A binder at this site has to satisfy charged and greasy groups side by side. The target, a UspA domain protein from Halobacteriales, presents a helix on which glutamates flank a tyrosine and a methionine, next to a strand with backbone open to hydrogen bonding. The binder is a nanobody, numbered sequentially along its chain. All structures and binding changes here are computed, not measured.

Target sequence: MYDRVLVPTDGSEGTNEAVTHAIDIAEQYGATLHTLYVVESTRSNETPDDDPLHRVQEAGQKAVDRIVKRAQDAGVTSVEATVTRGVPATEILTYVTEMEIDIAVMATAGRSGESRDLLGSISESVVRESPVPVLLVNVGEAV

Starting nanobody: QVQLVESGGGLVQPGRSLRLSCAASGYTSRIYRMAWYRQAPGKQRELVASITYRGSTNYADSVKGRFTISRDNGKNTVYLQMNSLKPEDTAVYYCNVNNWFYWGQGTQVTVSS

Backbone model:
């Protein structure tokens, strides 16, 4: 059924439940887990030696590396990790098409506080345009 | 840790060809998008061509029909074949992967009579 499972991450704890579900699905189906970190940016002409951007890229790499280790420890034998820059919803949708993802697993905006029923803008955009199933995982209420 | 190394630039006469290459090293995963940009003196850096992991291409209007982008996924290397070069193609050419923030030194292409 699923050969390739995508879980986008922003490195925050808010994505942890989505990561757990994605790992479980990938393990059960013998699928490849893909994790993607999108560094949000509105500029296309940034320099390659800009120190703040280098550190942001390195932080994204560490976030995906942690997910790779979690997946491997849980028995997922094939894991692919990518860090990119762009508009998150656009990059997720491009990745789904270009890497032939079968299902995306995403965290929603939490049900905590003032916006309990509000779907996050990234998740909403991905769901509207996705050519594949999207599993939405509620992130729970912040304490 | 991650490195982009562009090569293949030079000085050529109008109408001639050059082939650029860029090897990306330090990646542990497949690269879903690779691209060439260029920057002429006093101008903003502009996209020249891009290619996805599956081979879909996009070209700037100014280079369509003259330039061809390709990639070798086994080597994480992107190429730009530049035919029928014009003086307007004079620029520093940079490769880019996955729209990362990093830019290498680039390779100079100069087209002059």
């Amino acid at each position: 059924m699923y050969d390739r499972v995508l879980v986008p991450t922003d490195g925050s704890e808010g994505t942890n439940e989505a990561v757990t579900h994605a790992i479980d699905i990938a393990e059960q189906y013998g699928a490849t887990l893909h994790t993607l970190y999108v560094v949000e940016s509105t500029r296309s002409n940034e320099t390659p030696d800009d120190d703040p951007l280098h550190r942001v890229q390195e932080a994204g790499q560490k976030a995906v590396d942690r997910i790779v280790k979690r997946a491997q420890d849980a028995g997922v034998t094939s894991v692919e990790a990518t860090v990119t820059r762009g508009v998150p919803a656009t990059e997720i949708l491009t990745y789904v098409t270009e890497m032939e993802i079968d299902i995306a697993v995403m965290a929603t905006a939490g049900r905590s506080g003032e916006s309990r029923d509000l779907l996050g803008s990234i998740s909403e955009s991905v769901v509207r345009e996705s050519p594949v199933p999207v599993l939405l995982v509620n992130v729970g209420e912040a304490v | 840790q991650v490195q982009l190394v562009e090569s293949g630039g030079g000085l050529v006469q109008p109408g001639r060809s050059l082939r650029l290459s860029c090897a990306a090293s330090g990646y542990t995963s497949r690269i879903y998008r690779m691209a060439w940009y260029r920057q002429a003196p006093g101008k903003q850096r502009e996209l020249v061509a891009s290619i996805t992991y599956r081979g879909s291409t996009n070209y700037a209007d100014s280079v369509k029909g003259r330039f061809t982008i390709s990639r070798d996924n086994g080597k994480n290397t992107v190429y730009l074949q530049m035919n029928s070069l014009k003086p307007e193609d004079t620029a520093v050419y940079y490769c880019n992967v996955n729209n990362w923030f990093y830019w290498g030194q680039g390779t100079q292409v100069t087209v002059s009579s």

At the start, the binder's CDR1 and CDR2 loops cover the helix, while CDR3 hydrogen-bonds along the strand. Residues below are the binder's unless marked as the target's.

## Trial 1

Tyr32 to Lys, Arg54 to Asn and Phe101 to Trp together are predicted to weaken binding greatly, leaving no reliable pose. In the starting design, Tyr32 in CDR1 lies against target Tyr95 and Met99, Arg54 in CDR2 against target Glu98 and Glu100, and Phe101 in CDR3 against target Val39, Leu53 and Arg85. Adding charge at a greasy spot while removing it from an acidic one may be the problem.

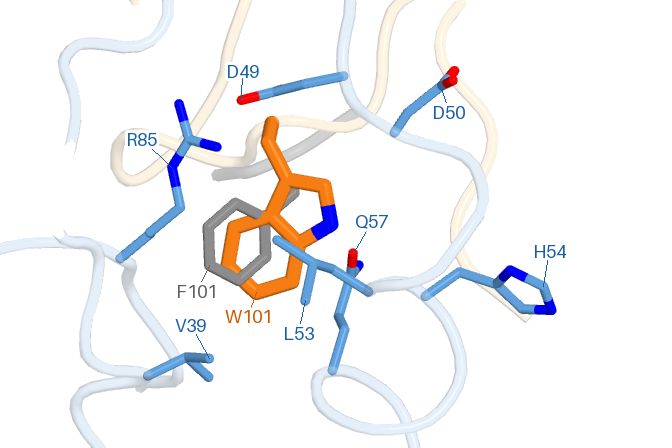
Phe101 to Trp near target Val39, Leu53 and Arg85, with the old side chain gray, the new one orange and target residues blue. Here and below, any dashes link polar atoms that lie close in one sampled model; the description keeps to bonds found in a majority of the models.

## Trial 2

With Tyr53 to Trp, Phe101 to Leu and Tyr102 to Asn, predicted affinity rises. The pose shifts. Position 53 in CDR2 trades packing on target Met99 for a hydrogen bond from its backbone to target Glu98. Leu101 moves to target Gln61, and Asn102 makes no lasting contact where the tyrosine only grazed the target. Elsewhere, Ser29 gains a hydrogen bond to target Glu80, and Asn98 pairs backbones with target Val83. Smaller CDR3 side chains may allow this reseating. All three mutations enter the running best.

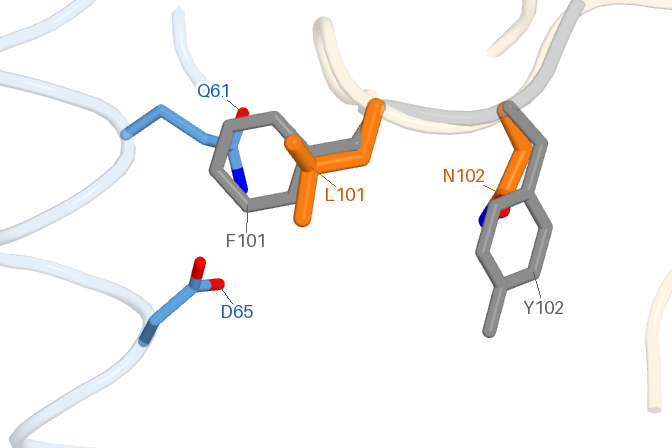
Phe101 to Leu and Tyr102 to Asn, old and new binders overlaid, with target Gln61 and Asp65.

## Trial 3

The combination of Thr52 to Pro, Arg54 to Val and Asn99 to Ile is predicted to bind far worse, and its placement is uncertain. In the running best, Thr52 hydrogen-bonds to target Glu98 and Arg54 forms a salt bridge with target Glu100, while Asn99 only brushes target Gln61. Proline and valine side chains cannot donate hydrogen bonds, so CDR2 probably loses its hold on these acids.

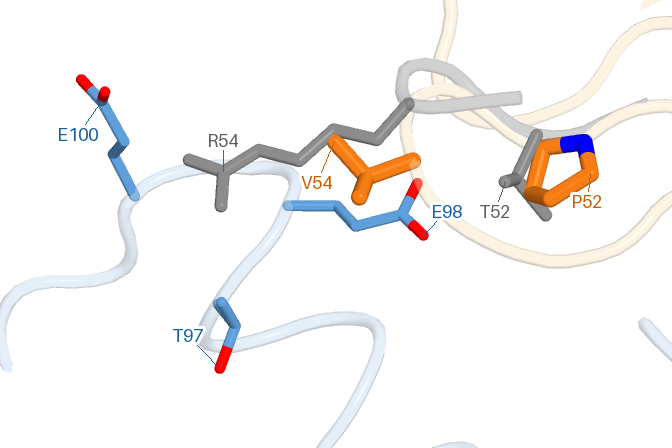
Arg54 to Val and Thr52 to Pro, overlaid on the earlier pose, with target Thr97, Glu98 and Glu100.

## Trial 4

Arg30 to Lys, Trp53 to Lys and Asn99 to His make predicted affinity fall steeply. No dependable pose emerges. Arg30 in CDR1 had packed on target Met99 and paired with target Glu100, and lysine keeps its charge without its flat, multi-donor tip. Trp53 had bonded through its backbone and Asn99 hardly at all, so their old contacts explain little.

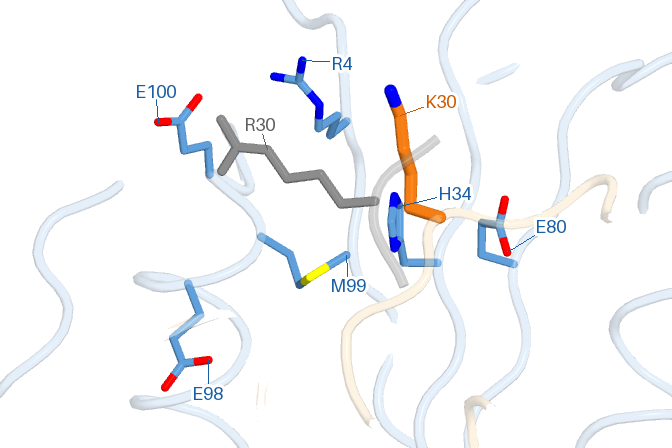
Arg30 to Lys, overlaid on the earlier pose, with target Glu80, Met99 and Glu100.

## Trial 5

A variant carrying Trp53 to Lys, Asn98 to Tyr and Asn99 to Lys is predicted to bind much worse and cannot be placed with confidence. Asn98 sits where CDR3 pairs with the backbone of target Val83, and a bulky ring could push the chains apart. Lys53, shared with the previous trial, is also a suspect.

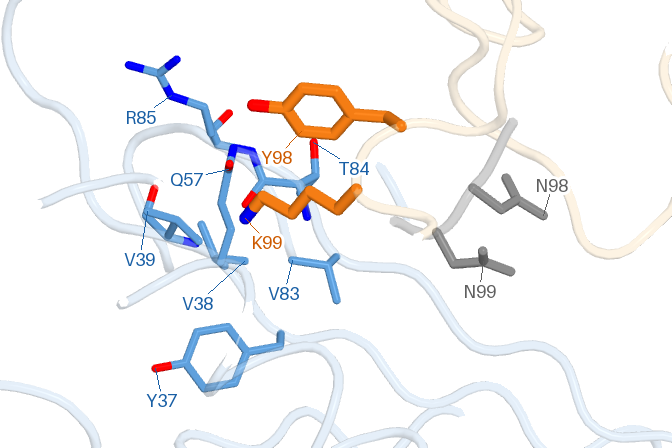
Asn98 to Tyr and Asn99 to Lys, overlaid on the earlier pose, with target Val83, Thr84 and Arg85.

## Trial 6

On its own, Tyr32 to His is predicted to weaken binding severely. The tyrosine hydrogen-bonds to target Glu91 and rests on target Tyr95, Glu98 and Met99, whereas the histidine variant has no trustworthy pose. Histidine's more polar ring is probably a poor partner for this largely nonpolar patch.

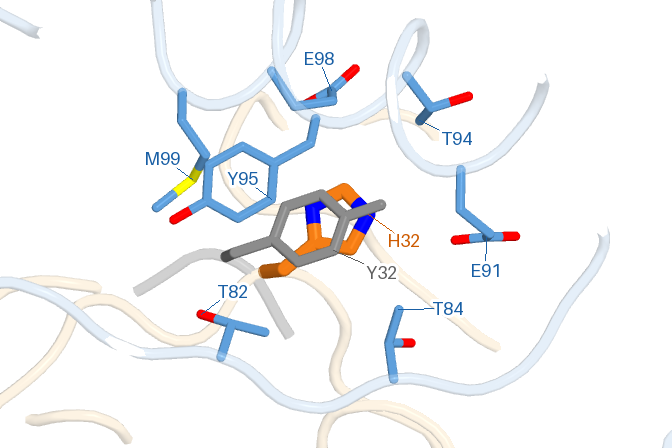
Tyr32 to His among target Glu91, Tyr95, Glu98 and Met99.

## Trial 7

After Ser29 to Gly, Tyr32 to Thr and Asn98 to Leu, predicted affinity falls sharply and the pose is unresolved. Glycine lacks the hydroxyl that Ser29 offers target Glu80, and threonine is likely too short to cover target Tyr95 and Met99. Leucine may also disturb the backbone pairing of position 98 with target Val83.

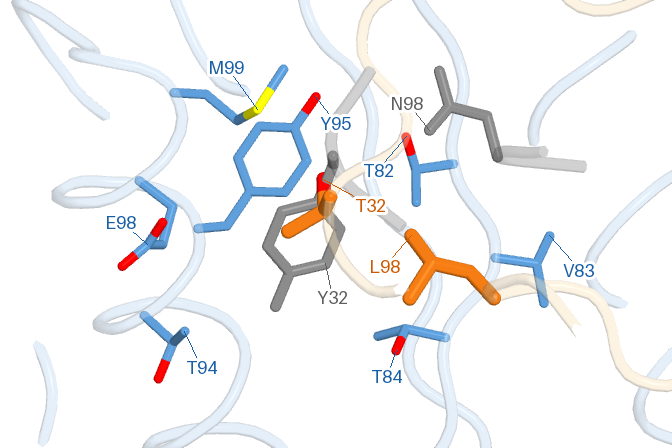
Tyr32 to Thr and Asn98 to Leu beside target Val83, Tyr95 and Met99.

## Trial 8

Trp53 to Tyr, Arg54 to Lys and Leu101 to Val are together predicted to strengthen binding. The pose moves again, and the restored Tyr53 returns to target Met99. Lys54 stays on target Glu98 but lacks the arginine's links to target Thr97 and Glu100. Val101 leaves target Gln61 to nestle against target Leu53, His54 and Gln57, which may suit a compact nonpolar group.

Elsewhere, Arg30 switches its salt bridge from target Glu100 to Glu80, Ser29 swaps target Glu80 for the backbone of target Ala81, and Asn98 loses its pairing with target Val83. The three mutations, whose effects cannot be separated, are carried forward.

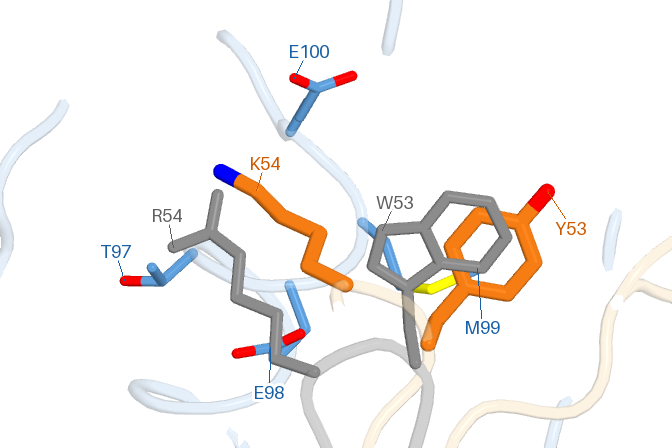
Arg54 to Lys and Trp53 to Tyr along target Thr97, Glu98, Met99 and Glu100.

## Trial 9

Combining Arg33 to Asn, Thr52 to His and Val101 to Gln is predicted to weaken binding drastically, with no clear pose. Asparagine cannot replace the salt bridge from Arg33 to target Glu91. Histidine may be too large for the place of Thr52 against target Glu98, and glutamine brings an amide to where valine met target Leu53.

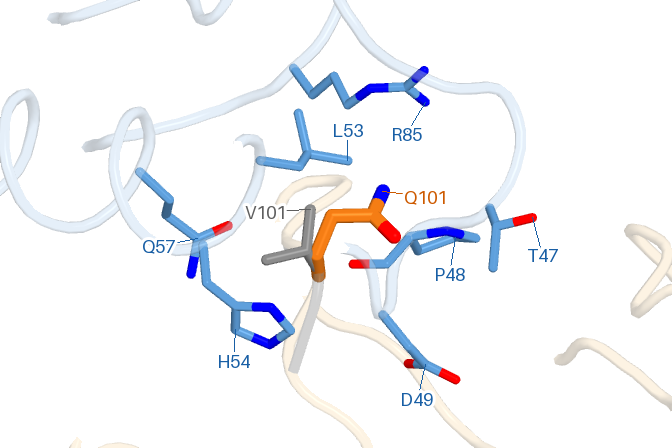
Val101 to Gln, overlaid on the earlier pose, with target Leu53, His54 and Gln57.

## Trial 10

With Tyr32 to Gln, Tyr53 to Asn and Asn102 to Gln, the nanobody is predicted to bind far worse. Its position on the target is uncertain. Both tyrosines had leaned on target Met99, and Tyr32 on target Tyr95 too, so amides probably leave that surface poorly covered. Asn102 had no persistent contact to lose.

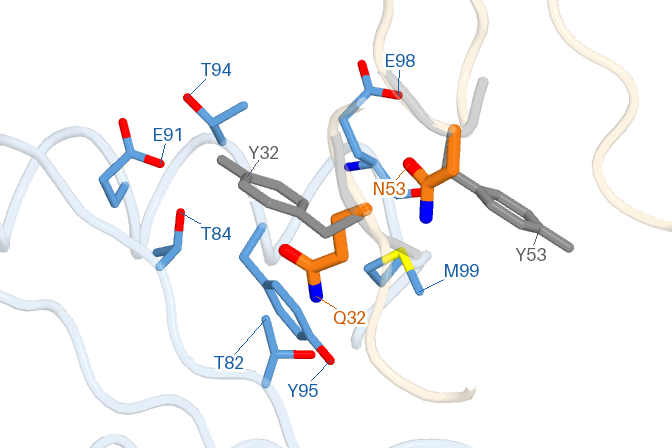
Tyr32 to Gln and Tyr53 to Asn, overlaid on the earlier pose, with target Tyr95, Glu98 and Met99.

## Trial 11

Arg30 to Lys, Tyr32 to His and Asn98 to Ser bring a large fall in predicted affinity, and no convincing pose. Arg30 had paired with target Glu80, and Asn98 had packed on target Thr82 and Thr84. Histidine at 32 was damaging alone in trial 6, so this result says little about the other two mutations.

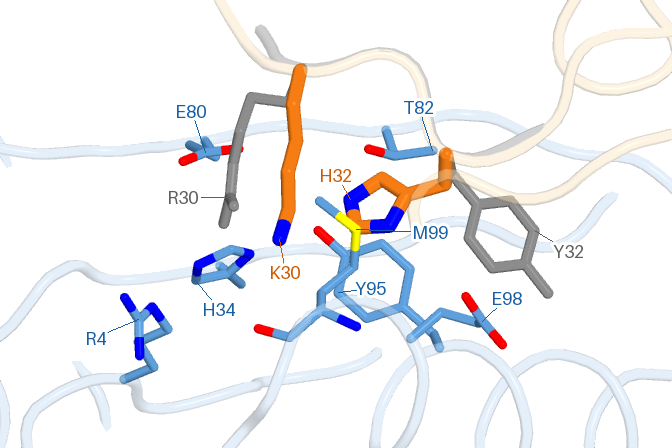
Tyr32 to His and Arg30 to Lys, overlaid on the earlier pose, with target Glu80, Tyr95 and Met99.

## Trial 12

The single mutation Tyr32 to Leu is predicted to strengthen binding greatly. Leucine keeps the packing on target Tyr95, Glu98 and Met99, while giving up target Thr84 and Thr94 and the hydrogen bond to target Glu91. Meanwhile, the Asn99 backbone gains a hydrogen bond to target Arg85, and Val101 stops packing on target Gln57. The tyrosine's hydroxyl is apparently dispensable, and a snug nonpolar fit seems to matter more. Leu32 joins the running best.

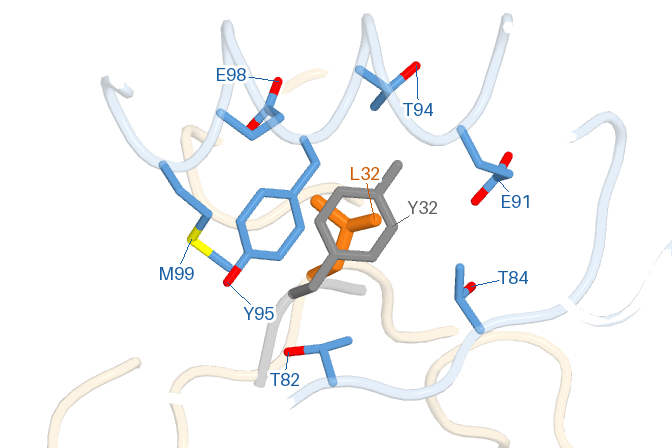
Tyr32 to Leu among target Glu91, Tyr95, Glu98 and Met99.

## Trial 13

Predicted affinity for Ser29 to Lys, Tyr53 to Arg and Val101 to Ile falls a long way. Lys29 bonds to the target backbone at Val79 instead of Ala81. Arg53 leaves target Met99 and forms a salt bridge with target Glu100, while Ile101 packs much where valine did. Arg30 abandons target Glu80 for Glu100, and Asn99 loses its backbone bond to target Arg85. The new charge pairs apparently do not repay the lost anchors.

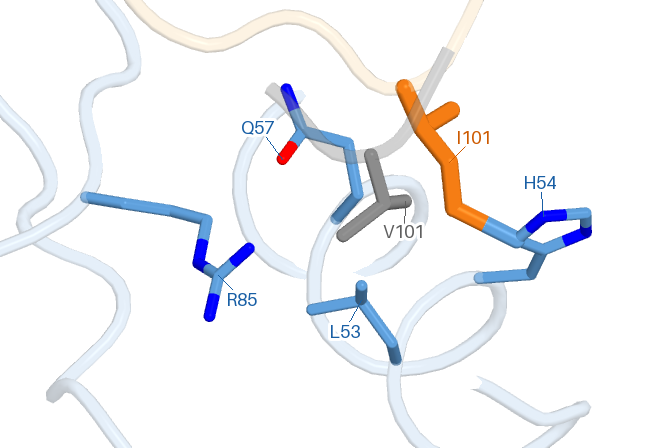
Val101 to Ile beside target Leu53, His54, Gln57 and Arg85.

## Trial 14

Together, Arg30 to Gln, Arg33 to Trp and Tyr53 to Gln are predicted to weaken binding heavily, and no pose is well supported. The arginines had formed salt bridges with target Glu80 and Glu91 respectively, which neutral side chains cannot do. That loss is a plausible cause, although the tyrosine ring on target Met99 is gone as well.

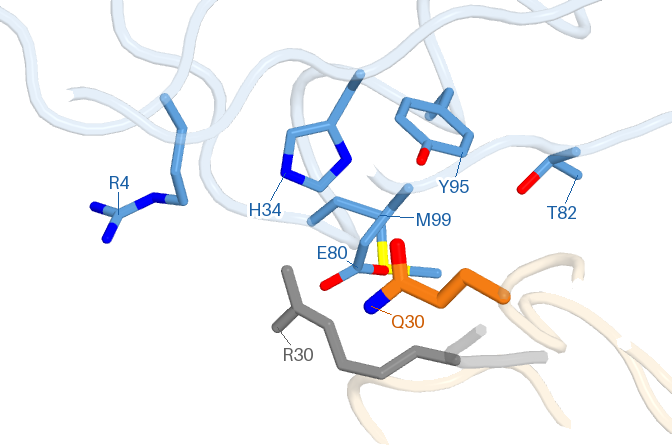
Arg30 to Gln, overlaid on the earlier pose, with target Arg4, Glu80 and Met99.

## Trial 15

The set Ser29 to Ala, Tyr53 to Leu and Asn102 to Arg is predicted to bind much worse. Ala29 cannot make the serine's hydrogen bond to the backbone of target Ala81, and neighbouring Arg30 loses its backbone bond to target Glu80. Arg102 only skims target His54, whereas Asn102 hydrogen-bonds to target Gln57 in the running best. Leu53 preserves the contacts with target Glu98 and Met99, so the lost polar bonds seem the likelier cause.

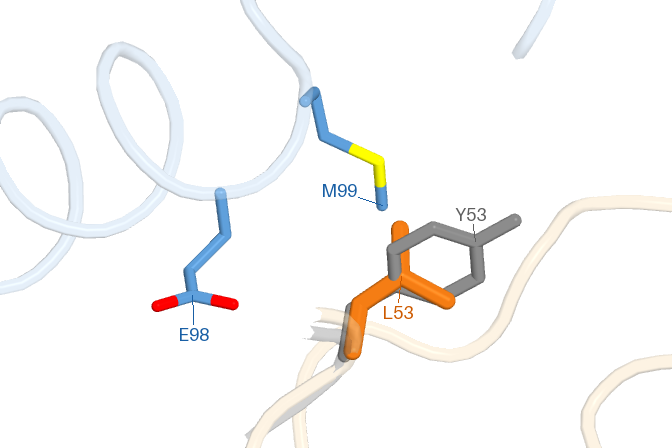
Tyr53 to Leu against target Glu98 and Met99.

## Trial 16

When Ser29 to Ile, Leu32 to Thr and Lys54 to Arg are combined, predicted affinity falls markedly and the pose becomes unreliable. Isoleucine has no hydroxyl for the backbone of target Ala81, and threonine offers target Tyr95 and Met99 less nonpolar surface than leucine. Arginine is the least suspect, since it retains the charge that Lys54 presents to target Glu100 and served in earlier designs.

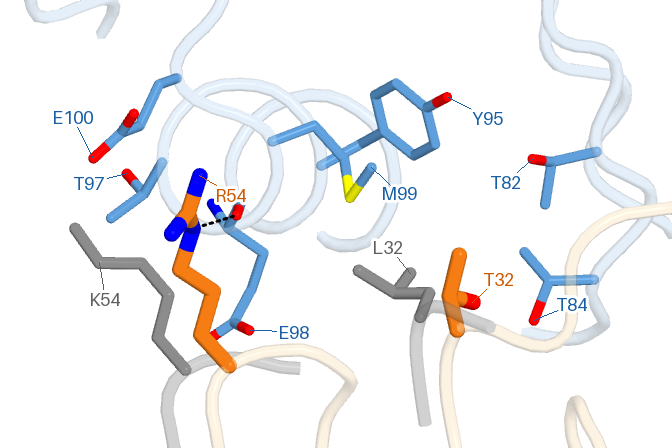
Lys54 to Arg and Leu32 to Thr with target Tyr95, Glu98, Met99 and Glu100.

## Trial 17

Tyr27 to His, Leu32 to Met and Tyr53 to His are predicted to weaken binding. Met32 keeps the leucine's packing and also reaches target Thr84, and His53 retains the contacts with target Glu98 and Met99. His27 in CDR1 loses only a glancing touch on target Ala81 and Thr82. Apart from a lost bond between the Arg30 backbone and target Glu80, the contacts do little to explain the decline.

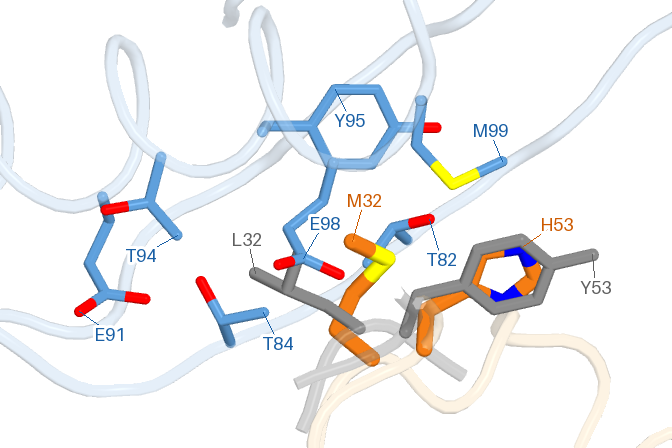
Leu32 to Met and Tyr53 to His with target Thr84, Tyr95, Glu98 and Met99.

## Trial 18

With Tyr27 to Leu, Thr52 to Ser and Asn98 to Phe, predicted affinity falls steeply and no credible pose is found. Tyr27 had been peripheral, and serine keeps the hydroxyl that Thr52 offers target Glu98. Asn98, however, lies tight against target Thr84 and Arg85, where a phenyl ring may obstruct backbone hydrogen bonding.

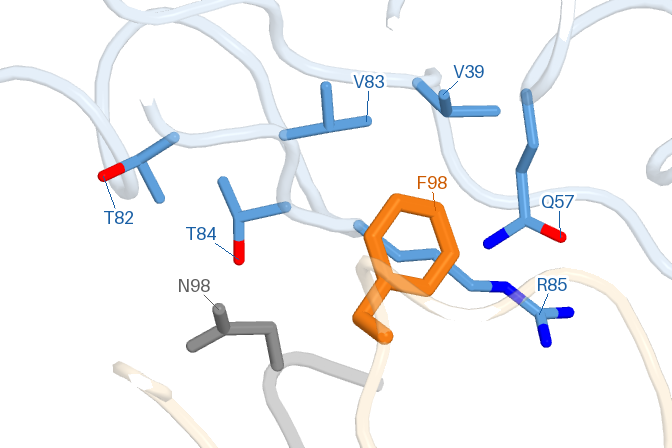
Asn98 to Phe near target Val83, Thr84 and Arg85.

## What the target wants

The best design overall comes from trial 12 and differs from the start by Tyr32 to Leu, Arg54 to Lys, Phe101 to Val and Tyr102 to Asn. It is predicted to bind far better, with a confidently modelled interface.

Final nanobody: QVQLVESGGGLVQPGRSLRLSCAASGYTSRILRMAWYRQAPGKQRELVASITYKGSTNYADSVKGRFTISRDNGKNTVYLQMNSLKPEDTAVYYCNVNNWVNWGQGTQVTVSS

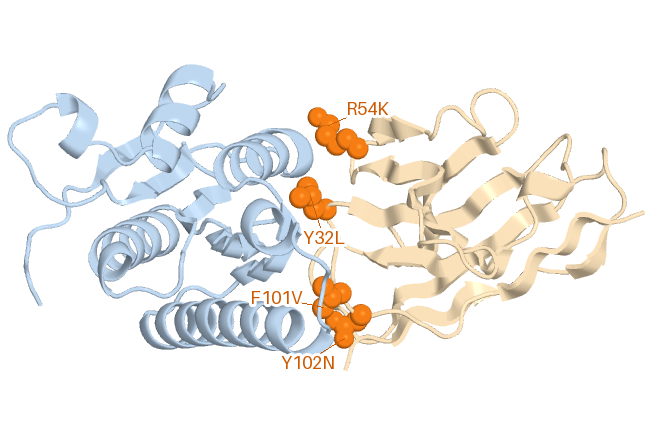
The final complex, with the target pale blue, the binder pale orange and side chains that differ from the start as orange spheres.

The predictions favor a medium-sized nonpolar side chain at binder position 32, with leucine covering target Tyr95 and Met99. This is the clearest lesson, because only this position was mutated alone. The other preferences are inferred from combined mutations and modelled contacts.

Around that centre, the predictions favor positive charge facing the acids: Arg30 at target Glu80, Arg33 at target Glu91 and Lys54 at target Glu100. Small hydroxyl side chains fit at Ser29, by target Ala81, and Thr52, by target Glu98, while Tyr53 adds cover for target Met99. In CDR3, Asn98, Asn99 and Trp100 hydrogen-bond along target Val83 to Arg85, compact Val101 rests on target Leu53 and His54, and Asn102 bonds to target Gln57.

The predictions argue against strongly polar or charged side chains at 32, bulky rings at 98, removing the hydroxyl at 29, and neutralizing 30, 33 or 54.